A nanobody against a DUF2218 domain-containing protein from Frigoribacterium

Our target was a DUF2218 domain-containing protein from Frigoribacterium: MITATATVHTAHDAAGLFWLSRRLLSEHVAARVDEGQYLVQLADAGTVLLTETPEMLRFDVVVRDELSARRTRRALSAALHRLSPGAVSAMTWQVDALGSEPLPA

Our starting binder was this nanobody: EVQLVESGGGLVQPGRSLTLSCAASGFTSDSDTTGWYRQAPGKQRELVAAIDDRATGYGDSVKGRFTISRDNAKNSIYLQMNSLRPEDTALYYCARERDSLGEPIKWVWGQGTQVTVSS

The predicted pose of the binder on its target:
């Protein structure tokens, strides 16, 4: 299992982050699991955890392997671009090996 | 149960303005996201503007021309539409996100108000 994290910034700071998150939530099945945290079902990429902060949107996903992580990255990038072309000013993607941290069965 | 009623639509010439209103009946919370959506013939419904207690947001095609606002005392939201264009022609819906922690987000919709921009 692989943990992957995306950090997304917009050129318009808080207003841009607000719009992007609302567009994502309006176009997908989602559930709020905590203040500013949502489980969002992306089409061909599965479920991601969205965390809203004043400075960025954070997306966390647990996937089976690196191929699945790449598919999720592509699906997330495509979804954000479709929802607000040009709004994302920076997106970083970090993949962590799950063997370094135990996960519940 | 919350009900949403839109008003203010109509037929207008390009370049003119309209103000849409959405009145809610029943219990509402200021922290809920409320917004305006539109659906043109043959297209999917799209979010046009949104507001909650933190911020407002707009789609690129309407930014600078449309303004969403909220009057909590009247339990209403508004969409000021300026510089209307033929491509703004659509059925406009007011919508309210209803969420409970750990449950799927649900939507409450009004029946819509038609805006037609034609010369």
């Amino acid at each position: 299992m692989i943990t992957a994290t995306a950090t997304v910034h917009t050129a318009h700071d808080a207003a841009g982050l607000f719009w992007l998150s609302r567009r994502l939530l309006s176009e997908h099945v989602a559930a709020r699991v905590d203040e500013g945290q949502y489980l969002v079902q992306l089409a061909d990429a599965g479920t991601v955890l969205l965390t809203e902060t004043p400075e960025m949107l954070r997306f966390d996903v647990v996937v089976r392997d690196e191929l699945s992580a790449r598919r999720t990255r592509r699906a997330l990038s495509a979804a954000l671009h479709r929802l607000s072309p040009g709004a994302v000013s920076a997106m970083t993607w970090q993949v962590d090996a799950l063997g370094s941290e135990p996960l519940p069965a | 149960e919350v009900q949403l009623v839109e008003s203010g639509g109509g037929l207008v010439q390009p370049g003119r303005s309209l103000t849409l209103s959405c009145a809610a009946s029943g219990f509402t919370s200021d922290s809920d996201t409320t917004g305006w959506y539109r659906q043109a013939p043959g297209k999917q419904r799209e979010l046009v503007a949104a507001i909650d207690d933190r911020a407002t947001g707009y789609g690129d095609s309407v930014k600078g021309r449309f303004t969403i606002s909220r009057d909590n005392a009247k339990n209403s939201i508004y969409l000021q539409m300026n510089s209307l264009r033929p491509e703004d022609t659509a059925l406009y819906y007011c919508a309210r996100e209803r969420d409970s922690l750990g449950e799927p987000i649900k939507w409450v919709w009004g029946q819509g108000t038609q805006v037609t921009v034609s010369s």

The site had two parts. A helical face of the target presented F18, W19, R22, R23, L25 and S26, mainly to the nanobody's framework and its CDR1 and CDR2 loops. Next to it, a target strand running from A30 to D34 made backbone hydrogen bonds with CDR3. Numbering runs sequentially along each chain, with no antibody scheme applied.

Every structure and binding outcome here is a prediction, with no affinity measurement behind it. Each candidate carried one mutation and was compared with the baseline, meaning the best design up to that point.

The first candidate, T33I in CDR1, was predicted to impair binding. The threonine had rested against the target's R22 and formed a hydrogen bond with it. Isoleucine is similarly branched but has no hydroxyl, so the missing bond may have been the cost, although this complex could not be modelled reliably.

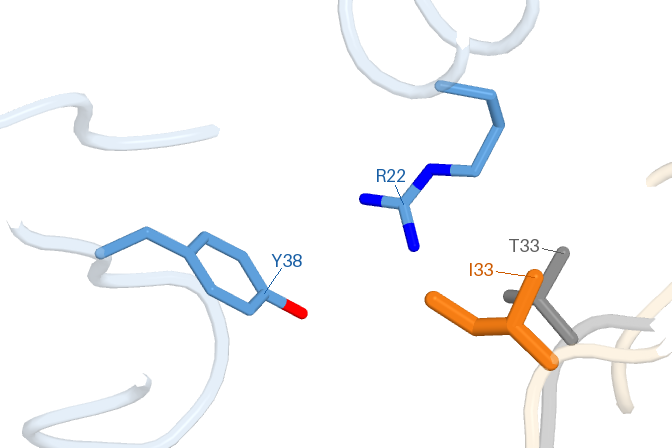
T33I is shown near target R22 and Y38, with the old side chain gray, the new one orange and target residues blue. Here and below, any dashes link polar atoms that lie close in one sampled model; a bond that most other predictions lack is treated as absent in the text.

Next came G59A in CDR2, which was predicted to be harmless. Glycine had only grazed the target's W19, whereas the alanine methyl settled against it. That extra contact brought no evident advantage, and the baseline kept its glycine.

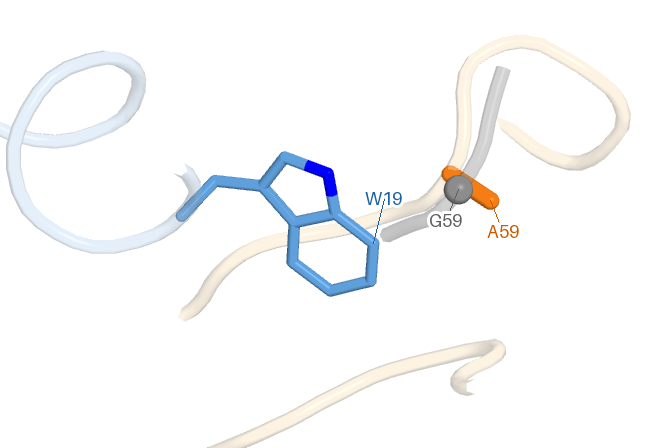
G59A is shown beside target W19.

One residue earlier, Y58F left predicted binding about the same. Both rings made only glancing contact with the target's W19, which suggested that the tyrosine hydroxyl contributed little. The mutation was not kept.

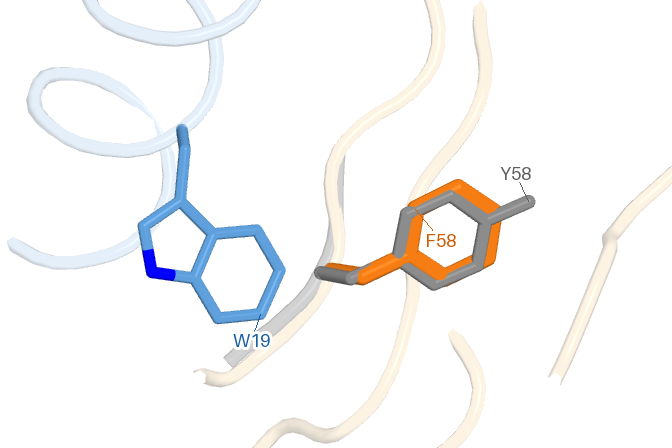
Y58F is shown with target W19.

Back in CDR1, T33W was expected to hurt. Tryptophan replaced the small hydrogen-bonding partner of the target's R22 with a bulky double ring. Crowding or loss of that bond could explain the result, but there was no dependable structure to tell them apart.

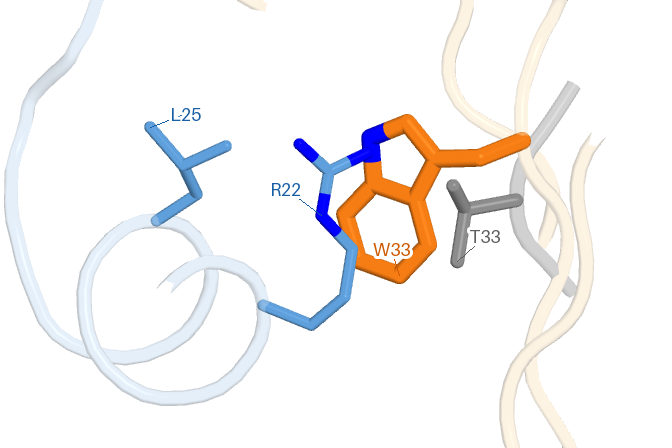
T33W is shown near target R22 and L25.

In CDR3, D99S was predicted to improve binding, and it became the baseline. Aspartate had formed a salt bridge with the target's R32. Serine gave that up but stayed against the arginine, while the binder's I105 gained contact with the target's L25. Perhaps a smaller, neutral residue let the loop settle in a way that outweighed the charge pair, since exposed salt bridges often contribute little.

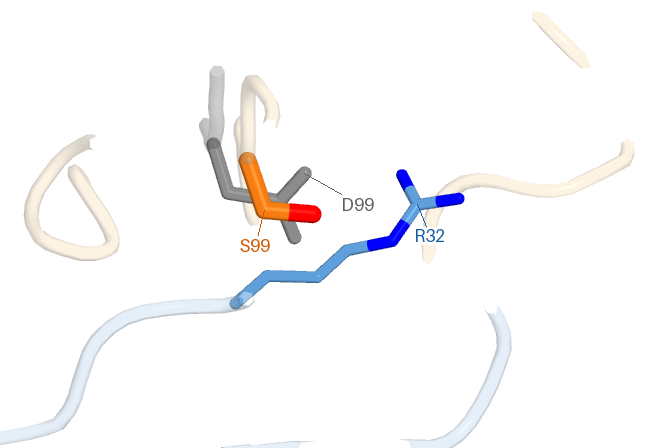
D99S is shown beside target R32.

With I105T, further along CDR3, predicted binding was weaker. Isoleucine had nestled against the target's L25, A30 and Y38. Threonine kept the backbone hydrogen bond with A30 and added another bond to that residue's backbone, but lost the packing. Although the binder's A50 also gained contact with the target's R22, these gains apparently could not replace the buried hydrophobic surface.

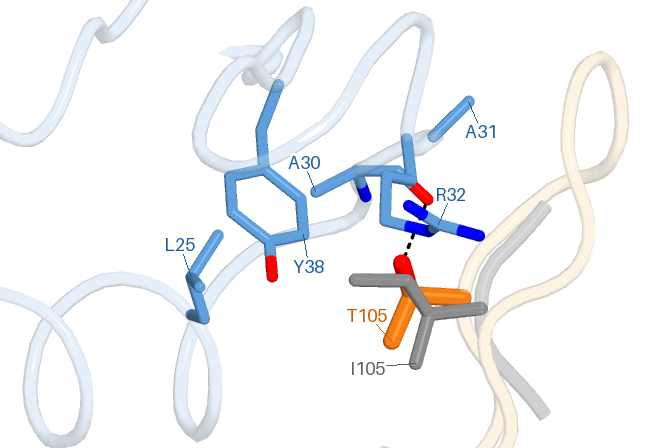
I105T is shown among target L25, A30, A31, R32 and Y38.

The CDR1 mutation T33Y was predicted to be harmful. Tyrosine lay against the target's F18 and R22 but lacked threonine's hydrogen bond to the arginine. In CDR3, S99 lost contact with target R32, and I105 with target L25. The large ring may have shifted the nanobody enough to loosen other parts of the interface.

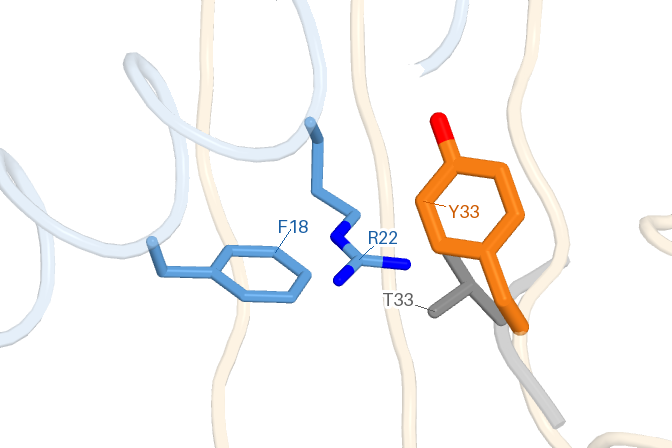
T33Y is shown with target F18 and R22.

G59Q in CDR2 made little difference to predicted binding. Glutamine leaned on the target's W19, which glycine had hardly reached, while the binder's S99 lost contact with target R32. As with alanine, covering more of W19 from here brought no net gain, and the baseline stood.

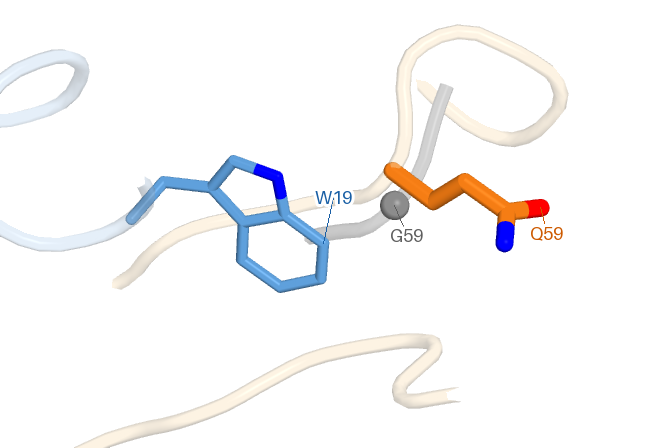
G59Q is shown next to target W19.

Nearby, G57D was predicted to impair binding severely. Glycine had sat just within reach of the target's F18 and W19, and the aspartate variant could not be placed with confidence. A charged side chain beside those aromatic rings might have lacked both room and water.

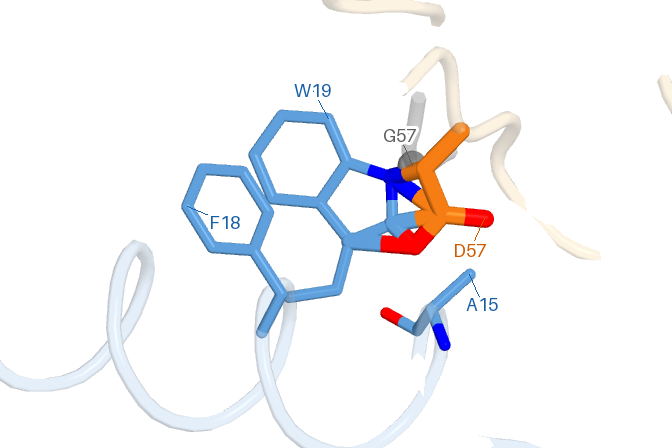
G57D is shown near target A15, F18 and W19.

At the same position, G57I was expected to hurt badly. It also yielded no trustworthy structure. A hydrophobic residue would normally suit neighbours like the target's F18 and W19, so charge alone could not explain both results. More likely, the position had little space or needed a backbone shape that glycine adopts easily.

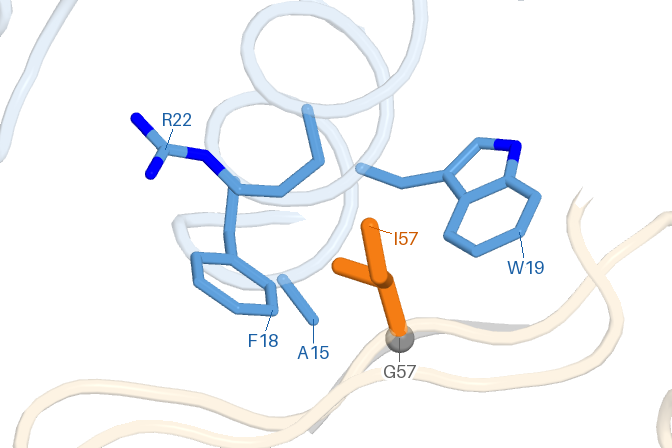
G57I is laid onto the earlier design's pose, with target A15, F18, W19 and R22.

The next candidate, Y58R, was predicted to be harmless. Arginine, like tyrosine, only skimmed the target's W19. Even a positive charge seemed to matter little at this edge of the interface, and tyrosine stayed.

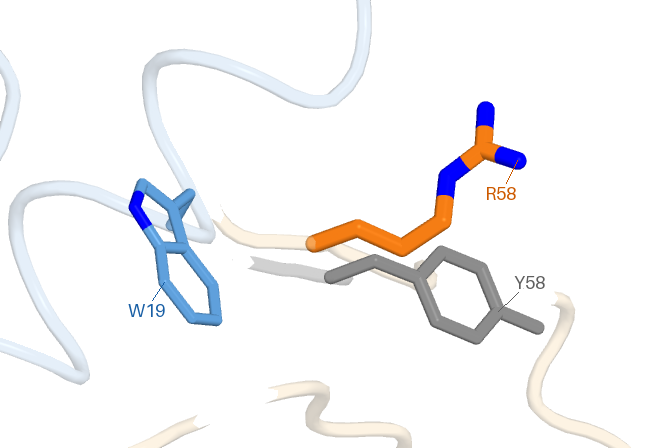
Y58R is shown beside target W19.

In CDR3, S100Q left predicted binding essentially unchanged and was not adopted. Neither serine nor glutamine did more than brush the target's R32. The binder's neighbouring L101 lost its contact with target D34, at no apparent cost.

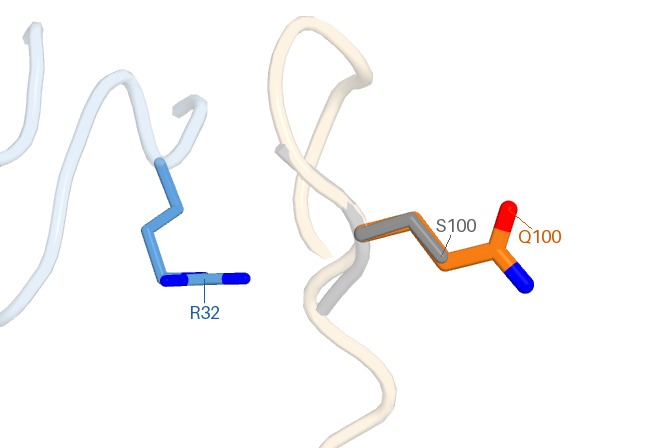
S100Q is shown with target R32.

Y58N in CDR2 was expected neither to help nor to hurt. Asparagine remained at the fringe of the target's W19, so the aromatic ring appeared dispensable. The binder's I105 lost contact with target L25, a sign that this contact alone did not decide the outcome. The baseline stayed as it was.

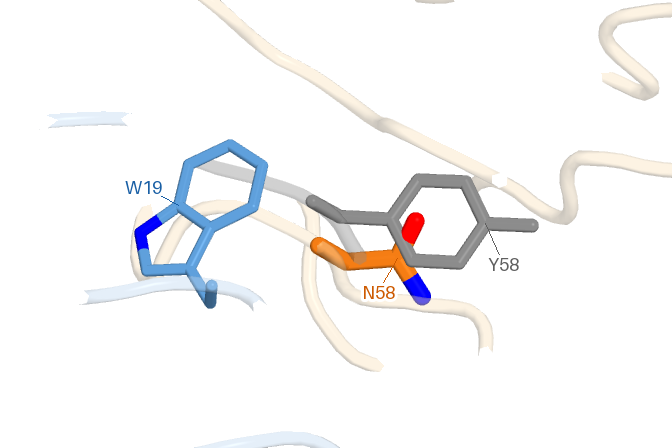
Y58N is shown next to target W19.

With I105F in CDR3, predicted binding held about level. Phenylalanine preserved the packing against target L25 and A30 and the backbone bond to A30, though not the contact with Y38. Elsewhere, the binder's T33 reached target F18, and its Y37 and W107 formed hydrogen bonds to target S26. Another large hydrophobic residue thus seemed acceptable where threonine had not been, but isoleucine was retained.

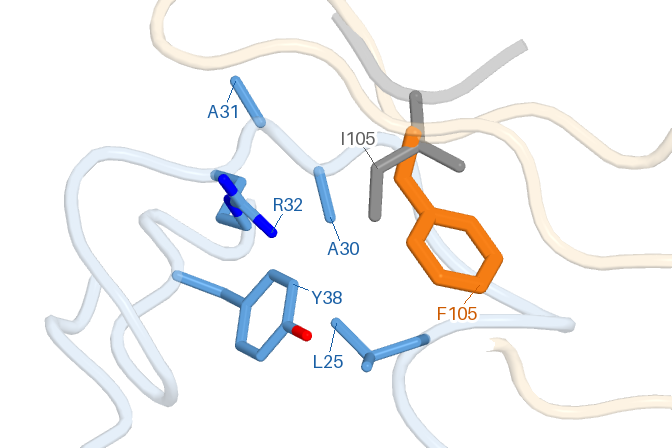
I105F is shown among target L25, A30, A31, R32 and Y38.

Next door, P104I was expected to help, and it joined D99S in the baseline. Proline had made only marginal contact with the target's A30 and A31, whereas isoleucine packed against V29 in the adjoining target loop. That hydrophobic pairing was a plausible source of the gain, though releasing proline's constraint on the backbone may also have contributed.

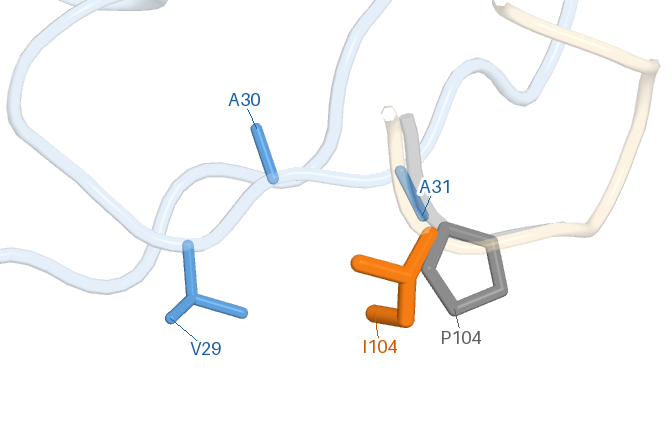
P104I is shown with target V29, A30 and A31.

E103V, also in CDR3, was predicted to be neutral and was not carried forward. Both glutamate and valine scarcely met the target's A30, A31 and R32. Further away, target R22 traded a salt bridge with the binder's E97 for one with its D52, changes that may have cancelled out.

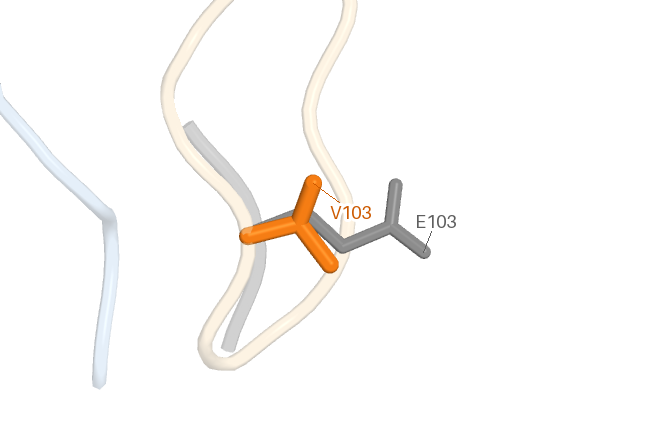
E103V is shown with no target residue close enough to be drawn.

For S99Y, predicted binding was weaker. Tyrosine lay against the target's R32, as serine had, while the binder's I105 gained contact with target A31 and its L101 lost target D34. Those contacts did not clearly explain the result. Taken together with the original aspartate, it suggested that this position preferred a small, uncharged residue.

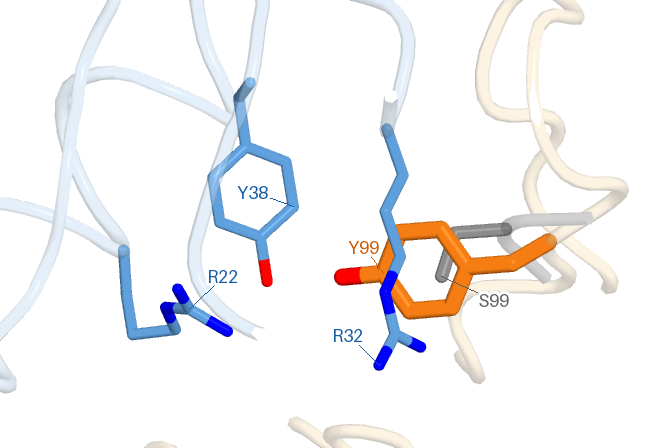
S99Y is shown near target R22, R32 and Y38.

Toward the end of CDR3, W107Y was predicted to be helpful and entered the baseline. Tryptophan had rested on the target's S26, while tyrosine made a hydrogen bond to the backbone of target L25. The binder's E103 also gained a backbone hydrogen bond with target R32. The slimmer ring and its hydroxyl may have anchored the loop in a better position along the strand.

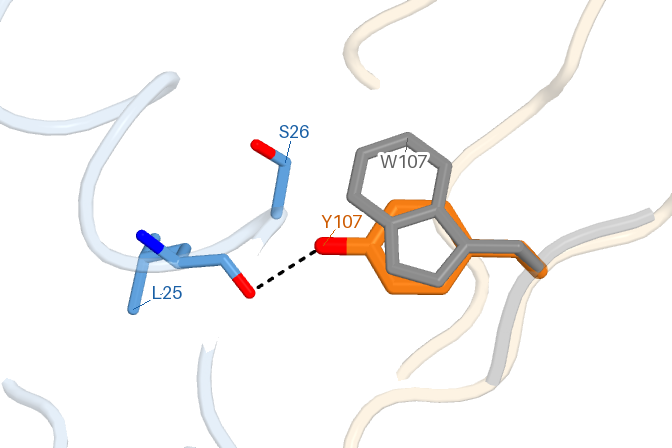
W107Y is shown beside target L25 and S26.

At that same position, Y107A was predicted to impair binding. Alanine made no lasting contact with the target, and the hydrogen bond to L25 disappeared. So did the backbone bond from binder E103 to target R32 and the packing of binder I105 against target L25. This supported the idea that tyrosine steadied its neighbours, and it stayed.

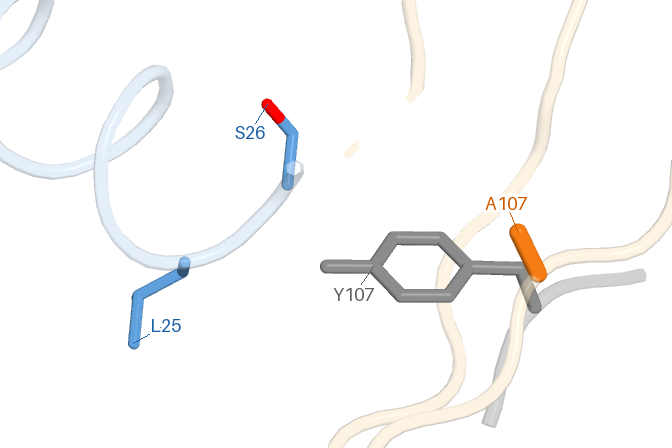
Y107A is shown with target L25 and S26.

The best design overall therefore carried D99S, P104I and W107Y: EVQLVESGGGLVQPGRSLTLSCAASGFTSDSDTTGWYRQAPGKQRELVAAIDDRATGYGDSVKGRFTISRDNAKNSIYLQMNSLRPEDTALYYCARERSSLGEIIKYVWGQGTQVTVSS

Its predicted binding was far stronger than that of the starting nanobody, although confidence in the modelled interface was only moderate.

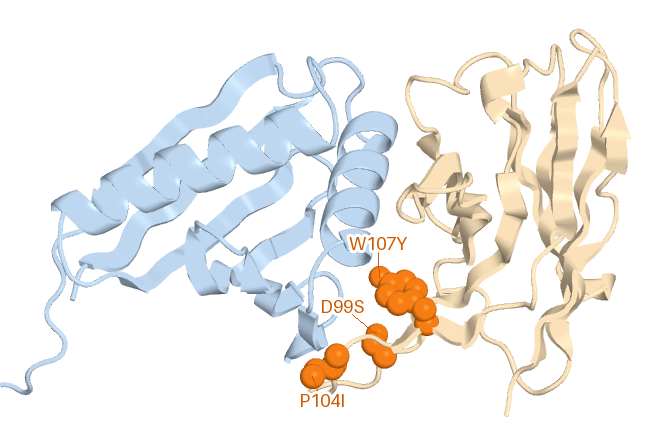
The final complex is shown with the target pale blue, the binder pale orange and the side chains that differ from the start as orange spheres.

So what did this target want from a binder? Along its strand, the predictions favored a CDR3 that paired backbone to backbone, with G102 and E103 bonding to target R32 and I105 to target A30. They favored hydrophobic side chains around that pairing: isoleucine at 104 against target V29, and isoleucine or phenylalanine at 105 against target L25 and A30. A small, neutral serine did best at 99, and a hydrogen-bonding tyrosine at 107. The binder's L101 covered target R32 to D34, but was never varied.

On the helical face, the predictions favored threonine at binder position 33, bonded to target R22, and glycine at 57, beside target F18 and W19. The binder's Y37, L47, A50, D52 and A55 supplied further packing, and its E97 and R54 formed salt bridges with target R22 and E52 respectively, though none of these positions was tested. Binder positions 58, 59, 100 and 103 tolerated the mutations tried without benefiting. The changes to avoid, on these predictions, were isoleucine or large rings at 33, aspartate or tyrosine at 99, a small polar residue at 105, trimming 107 to alanine and, above all, replacing the glycine at 57.